User: The target is dihydroneopterin aldolase from Niastella: MVVIELNQVRLHAFHGIYEGEKLTGSEYEINVRVVYEEGDSTFDDLKNTINYVEILDIVKQRMRIPTGLLEKVADSIIRKIKHRYPFSSEISISIYKLDAPVENFQGKLGVTLLKKFDG

The starting minibinder is: GNEGESEEEQLERFIKEFLKEVLKQMLEYAKAGKYKEMDRLYRIINRAWINFDAEKLLRKLRKYYKELKKKFGVHLN

The predicted pose of the binder on its target:
Amino acid sequence: MVVIELNQVRLHAFHGIYEGEKLTGSEYEINVRVVYEEGDSTFDDLKNTINYVEILDIVKQRMRIPTGLLEKVADSIIRKIKHRYPFSSEISISIYKLDAPVENFQGKLGVTLLKKFDG
Amino acid sequence: GNEGESEEEQLERFIKEFLKEVLKQMLEYAKAGKYKEMDRLYRIINRAWINFDAEKLLRKLRKYYKELKKKFGVHLN
């Protein structure tokens, strides 16, 4: 199997506006993992590969749309990736809102959604 | 129902409501003499939305920011 990863993608977004957060928005960290089976691929055939730049664009475009539930954002991104790459066997995304109220505290708050696809 | 609203419609509704709140807050800062806070809010919003291709929002934001500076005689470095 092959795992395509986008790690620690930093994006500014406004998902917290519905919860009374400041108008300046928040910084978010997004991690994406897409799993597929290579089969008999030699990795010379780009037709059966995943373009992580396109995954990044899907993430960017969806993060533009403020949504009160991060679970809904995560679900939407997974569905868009699966639609674009239907041979994906597993897709996970984590979306964390970054707070820095405490120095050296590595806590971050958010959601992780994992979907596995049969067949 | 609301579940049928497209992502484009959601974004359009957000831009309309969000811009209204930003402009209101900028005016409140200006009325309170908090010109650095007004400028900080402007710069953060302007930078964030350049990357999201929100030209209508940016044009209105920039126009109002210039109007407030003239109205309150604001000079920022």

How does it sit on the target?

Expert: It has no dependable placement. All structures here are computed, so every effect on binding is a prediction rather than a measurement.

User: With this as the reference, what do the binder substitutions I44W and F52R do?

Expert: Predicted binding is weaker. The second helix gains a bulky ring and a positive charge, but neither design docks reliably, so contacts cannot say why.

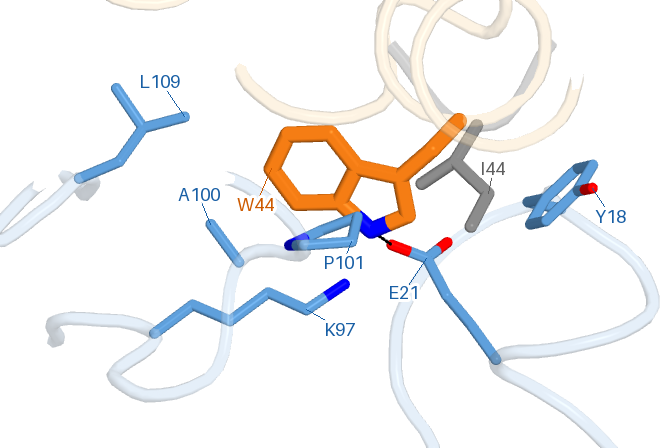
I44W near target Y18, E21 and K97, with the old binder overlaid on the new pose (old side chain gray, new orange, target blue). Each close-up shows one of several predicted models, with close polar atoms joined by dashes; a bond that most other predictions lack is treated as absent in the text.

User: What about L11F, I44T, I45K and F52L?

Expert: This design comes out behind. Two hydrophobic isoleucines on the second helix become polar, but there is still no trustworthy pose to interpret.

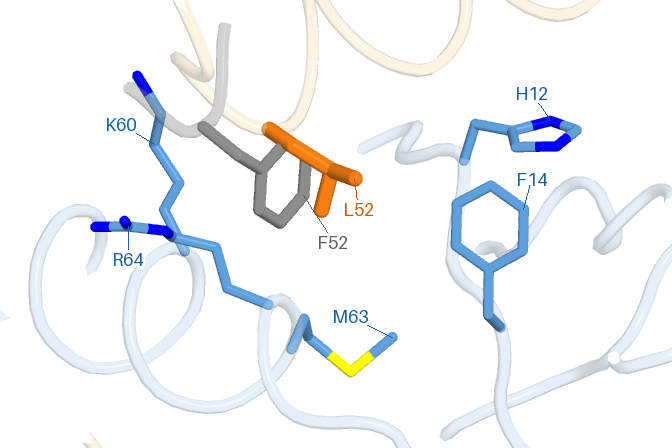
F52L beside target H12, F14 and R64.

User: And N2S with R40Q?

Expert: Predicted binding is far stronger, and this becomes the reference. The binder now settles with its first two helices against the target. Neither its loop residue S2 nor its second-helix Q40 makes steady contact, so the effect may be indirect.

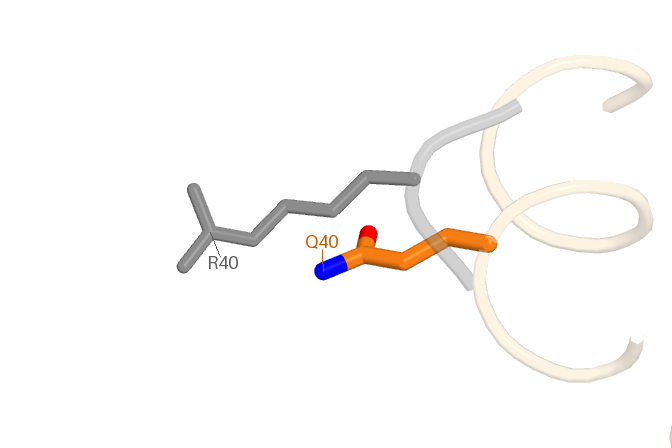
R40Q, with no target residue close enough to draw.

User: How do A48Y and W49V fare?

Expert: They fall far behind, and the pose becomes uncertain. In the reference, A48 on the binder's second helix rests against target H12 and F14, while its neighbor W49 only grazes target F14. Tyrosine may be too large for alanine's space.

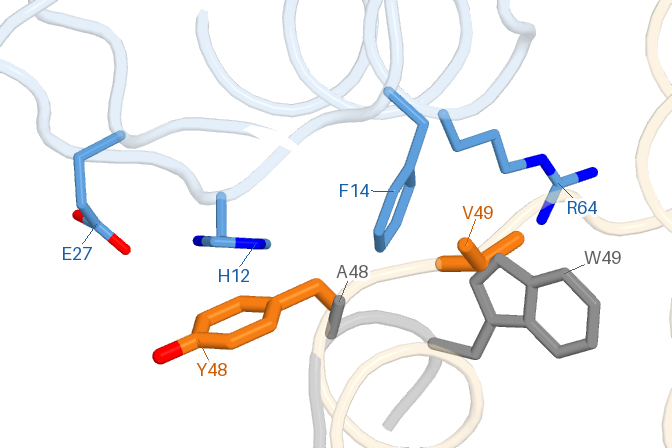
A48Y and W49V overlaid on the earlier pose, near target H12, F14 and R64.

User: What happens with E7M, Q10W, Q25V and N51E?

Expert: Predicted binding is much weaker, with no settled pose. On the reference binder's first helix, E7 bonds with target S76 and R79, Q10 hydrogen-bonds to target K72, and Q25 lies against target L23. Binder N51 skims target L11 and K60. The hydrophobic replacements plausibly forfeit those polar bonds.

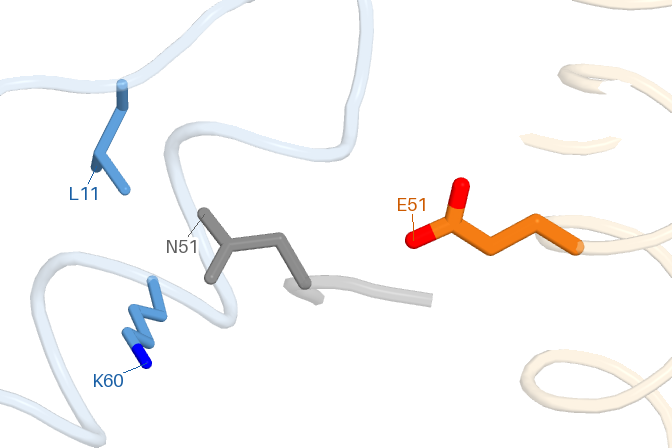
N51E overlaid on the earlier pose, near target L11 and K60.

User: And N51Q alone?

Expert: It comes out ahead and is carried forward. Where asparagine hardly reached, glutamine nestles against target L11 and hydrogen-bonds to the backbone of target H12, with a backbone hydrogen bond to target K60 too. Its extra methylene probably supplies the reach. The binder's first helix also gains contacts with target Y18.

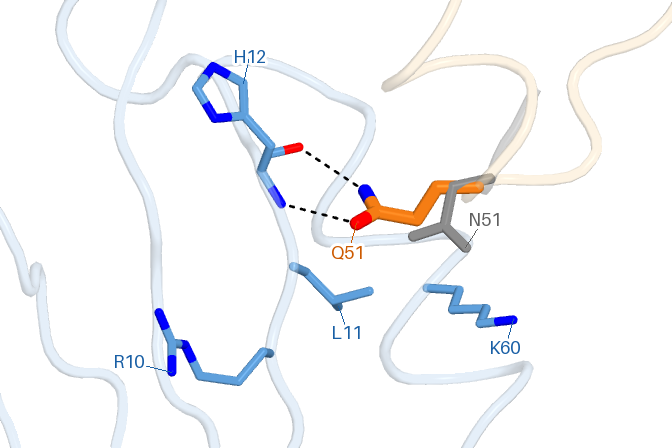
N51Q beside target L11, H12 and K60.

User: What do F18E and V22G do?

Expert: The design drops far behind and loses its defined placement. Binder F18 covered target F14, I17, L23 and P66, and binder V22 met target L23. A carboxylate likely suits this hydrophobic patch poorly, while glycine removes packing and can loosen the first helix.

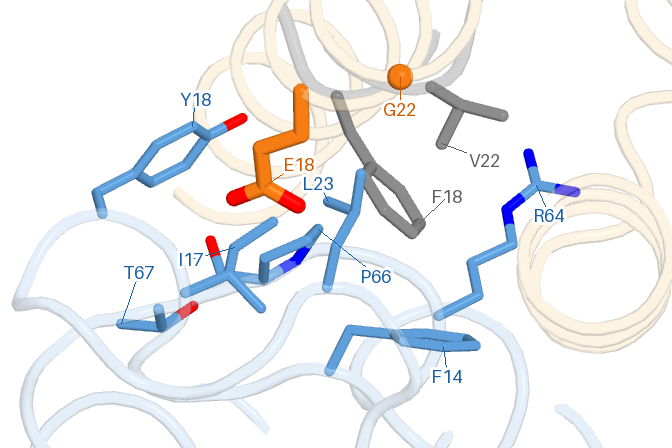
F18E and V22G overlaid on the earlier pose, near target F14, I17, L23 and P66.

User: How about I44T with D53Q?

Expert: Predicted binding is far weaker, and docking is unreliable. Binder I44 lay against target H12, F14 and T24, whereas the binder's loop residue D53 only brushed target K60 and R64. Lost hydrophobic surface is a plausible cause, though neither substitution is isolated.

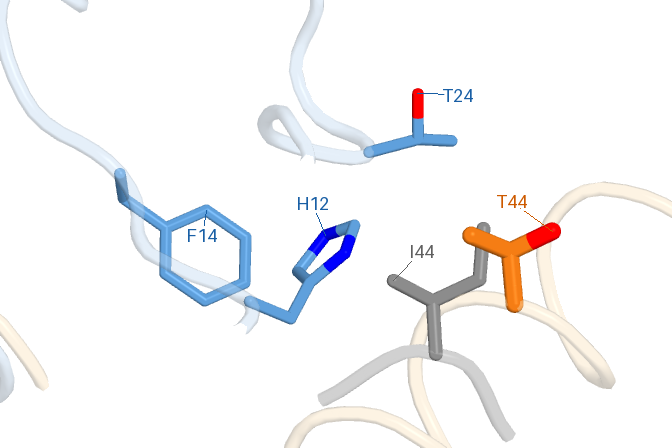
I44T beside target H12, F14 and T24.

User: And Q25Y with Q51R?

Expert: This pair lands far behind, without a clear pose. Tyrosine adds bulk where binder Q25 met target L23. Arginine may fit poorly where binder Q51 bonded to the target backbone, near the target's positively charged K60.

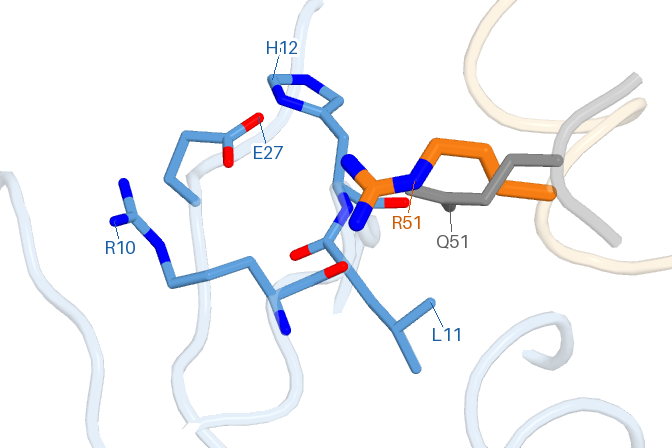
Q51R overlaid on the earlier pose, near target R10, L11 and H12.

User: What about L11F, L27K, F52M and D53E?

Expert: Predicted binding is weaker, and the binder shifts. Its F52 touched target L11, H12, K60, M63 and R64, while methionine meets target F14 and R64. Binder position 11 moves from target R62 and I65 to R64, and binder K27 and E53 make no lasting contact. Losing the ring at 52 may contribute.

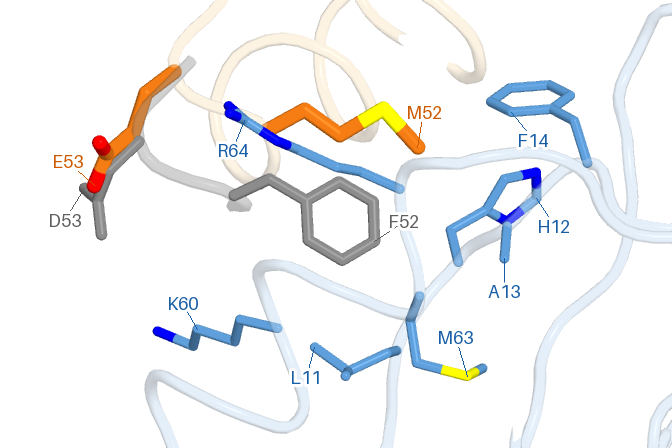
F52M and D53E near target F14, K60 and R64.

User: How do F18H and L57Y compare?

Expert: They come out ahead, giving a new reference with a shifted pose. Binder H18 keeps phenylalanine's contact with target F14, gives up its wider packing, and hydrogen-bonds to the backbone of target L23. A polar ring may suit this loop because it can both pack and bond. Binder E7 switches its salt bridge from target R79 to K80. Position 57, on the third helix, stays off the interface but could help indirectly.

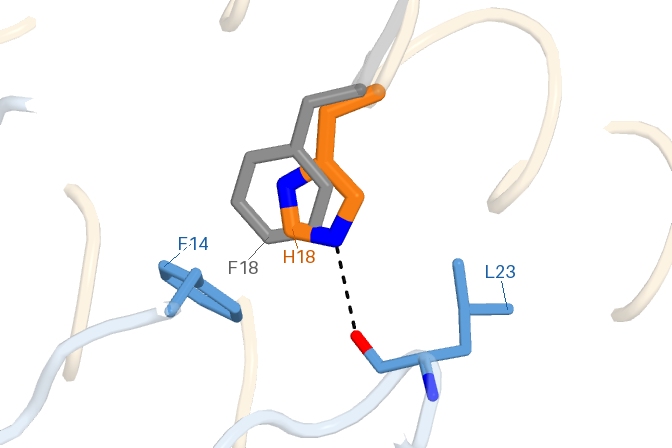
F18H near target F14 and L23, with the old binder overlaid on the new pose.

User: What do L11Q, E21N, I44V and A48L do?

Expert: Predicted binding is much weaker. Binder position 11 loosens against target R64, and 21 remains marginal. Binder V44 still meets target T24, and L48 target H12 and F14, but binder V22, I45 and Q51 lose packing. The larger leucine may wedge the surfaces apart.

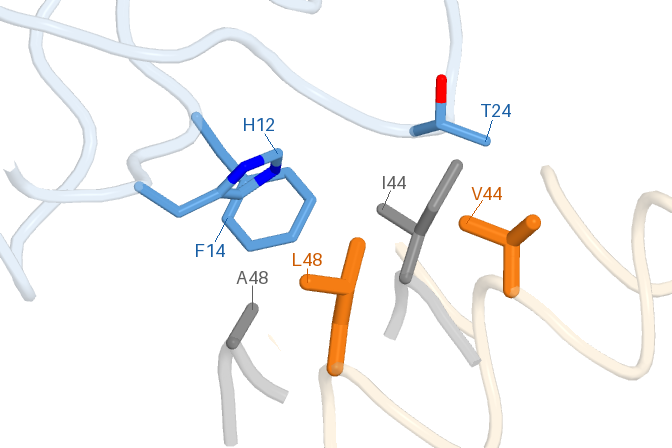
A48L and I44V beside target H12, F14 and T24.

User: And E7R with F52M?

Expert: The design comes out far behind. Arginine still touches target I65 but loses the salt bridge to target K80, whose charge it may repel. Methionine keeps phenylalanine's contacts with target F14 and R64, so charge reversal is the more visible explanation, though not an isolated one.

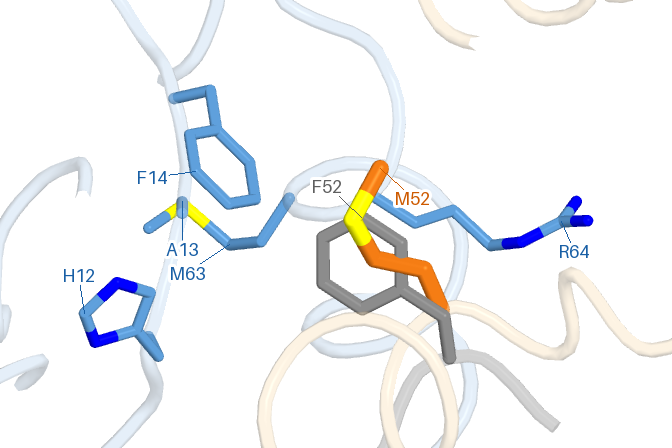
F52M beside target F14 and R64.

User: What about S2N, I15L, L41D and D53E?

Expert: Predicted binding is stronger, and all four enter the reference. On the second helix, position 41 moves from target L23 to T24, whose hydroxyl may suit a polar neighbor. Binder H18 and E21 now pack against target L23, and binder F14 reaches target I17. The other three substitutions make no steady contact, and credit cannot be divided.

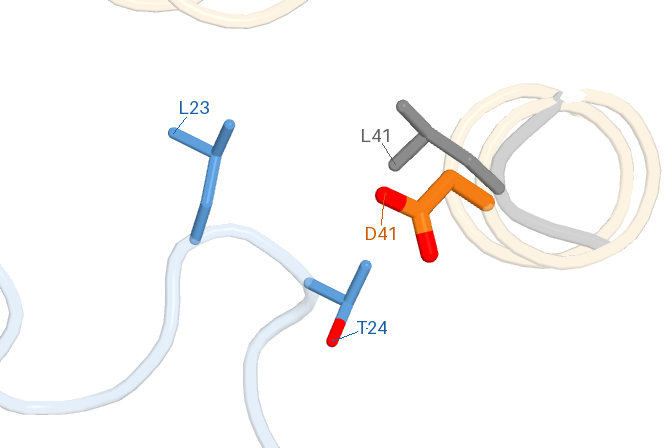
L41D beside target L23 and T24.

User: How do E7Q, V22Y, A48V and F52Y fare?

Expert: They come out behind. Binder Q7 touches target K80 without the salt bridge, and Y22 only grazes target L23, where valine packed. Binder V48 keeps alanine's partners. Binder Y52 adds a hydrogen bond to the backbone of target H12, apparently too little to offset the losses.

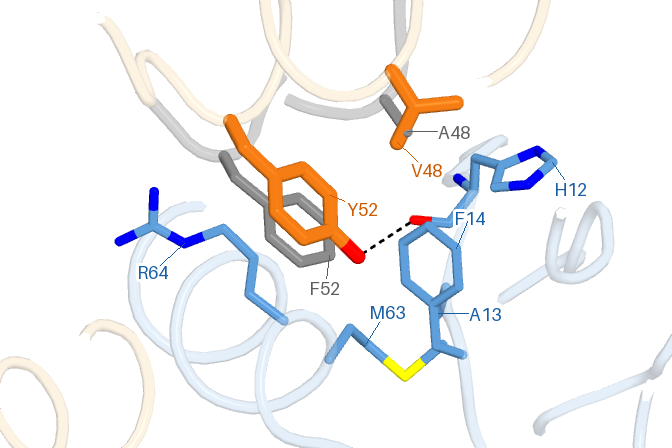
F52Y and A48V near target H12, F14 and R64.

User: And V22I with Q51W?

Expert: Predicted binding weakens. Isoleucine preserves the contact with target L23. Tryptophan leans on target L11 and K60 but loses glutamine's hydrogen bond to the target H12 backbone, and binder E8 loses its salt bridge to target R64. Bulk seems a poor replacement for that hydrogen bond.

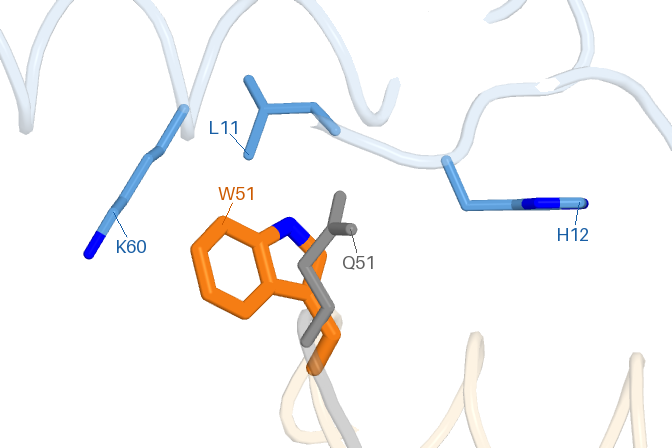
Q51W beside target L11, H12 and K60.

User: What happens with F14W, H18F, I44S and Q51H?

Expert: The design falls far behind, with no dependable pose. In the reference, binder F14 covers target F14, I17 and P66, binder I44 meets target T24, and binder H18 and Q51 bond to the target backbone. This probably disturbs both helices' contacts at once.

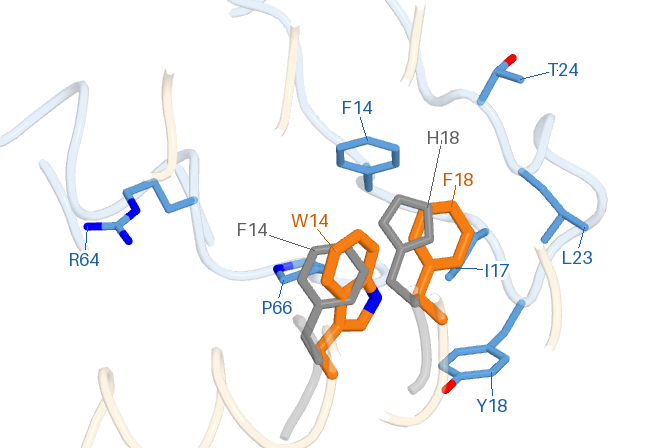
F14W and H18F near target F14, I17, L23 and P66.

User: And E7D with F52R?

Expert: Predicted binding is far weaker, and placement is uncertain. Aspartate keeps glutamate's charge but may fall short of target K80. Arginine puts a positive charge where phenylalanine rested against target F14 and R64, possibly repelling the latter.

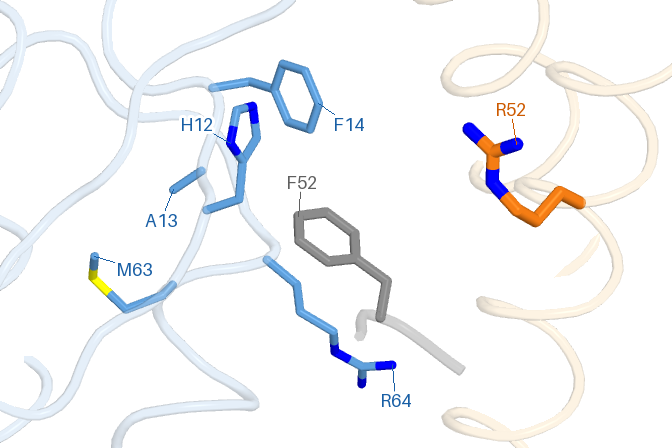
F52R overlaid on the earlier pose, near target F14 and R64.

User: Which design is best overall?

Expert: The one carrying I15L, F18H, R40Q, L41D, N51Q, D53E and L57Y, with position 2 back to asparagine. Its interface is confidently modeled, and predicted binding is far stronger than at the start. Its sequence is: GNEGESEEEQLERFLKEHLKEVLKQMLEYAKAGKYKEMDQDYRIINRAWIQFEAEKYLRKLRKYYKELKKKFGVHLN

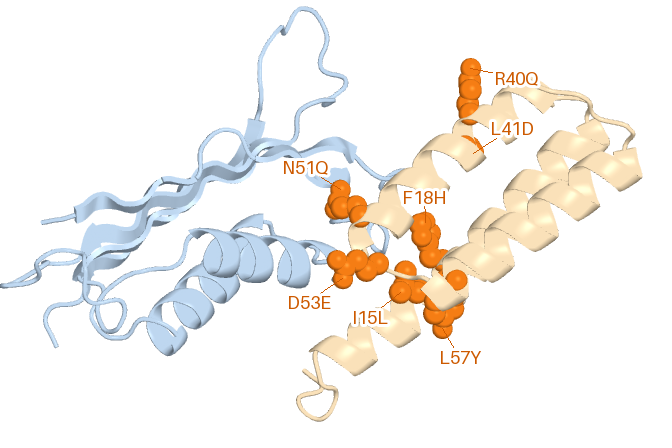
The final complex, with the target pale blue, the binder pale orange and side chains that differ from the start as orange spheres.

User: What does this target want from a binder?

Expert: The predictions favor two helices covering target F14 and L23, with polar bonds around them. On the binder's first helix, that means glutamates at 7 and 8 for target K80 and R64, phenylalanine at 14 for the hydrophobic patch, histidine at 18 for the target L23 backbone, and compact valine at 22. On the second, they favor isoleucines at 44 and 45, small alanine at 48, glutamine at 51 for the target H12 backbone, and phenylalanine at 52 against target F14 and R64.

They disfavor shortening, neutralizing or reversing the acid at binder position 7, an acid at 18, smaller residues at 44, bulk at 48, replacing glutamine at 51, and positive charge at 52. Only N51Q is assessed alone, so the other preferences are inferences from contacts and grouped substitutions.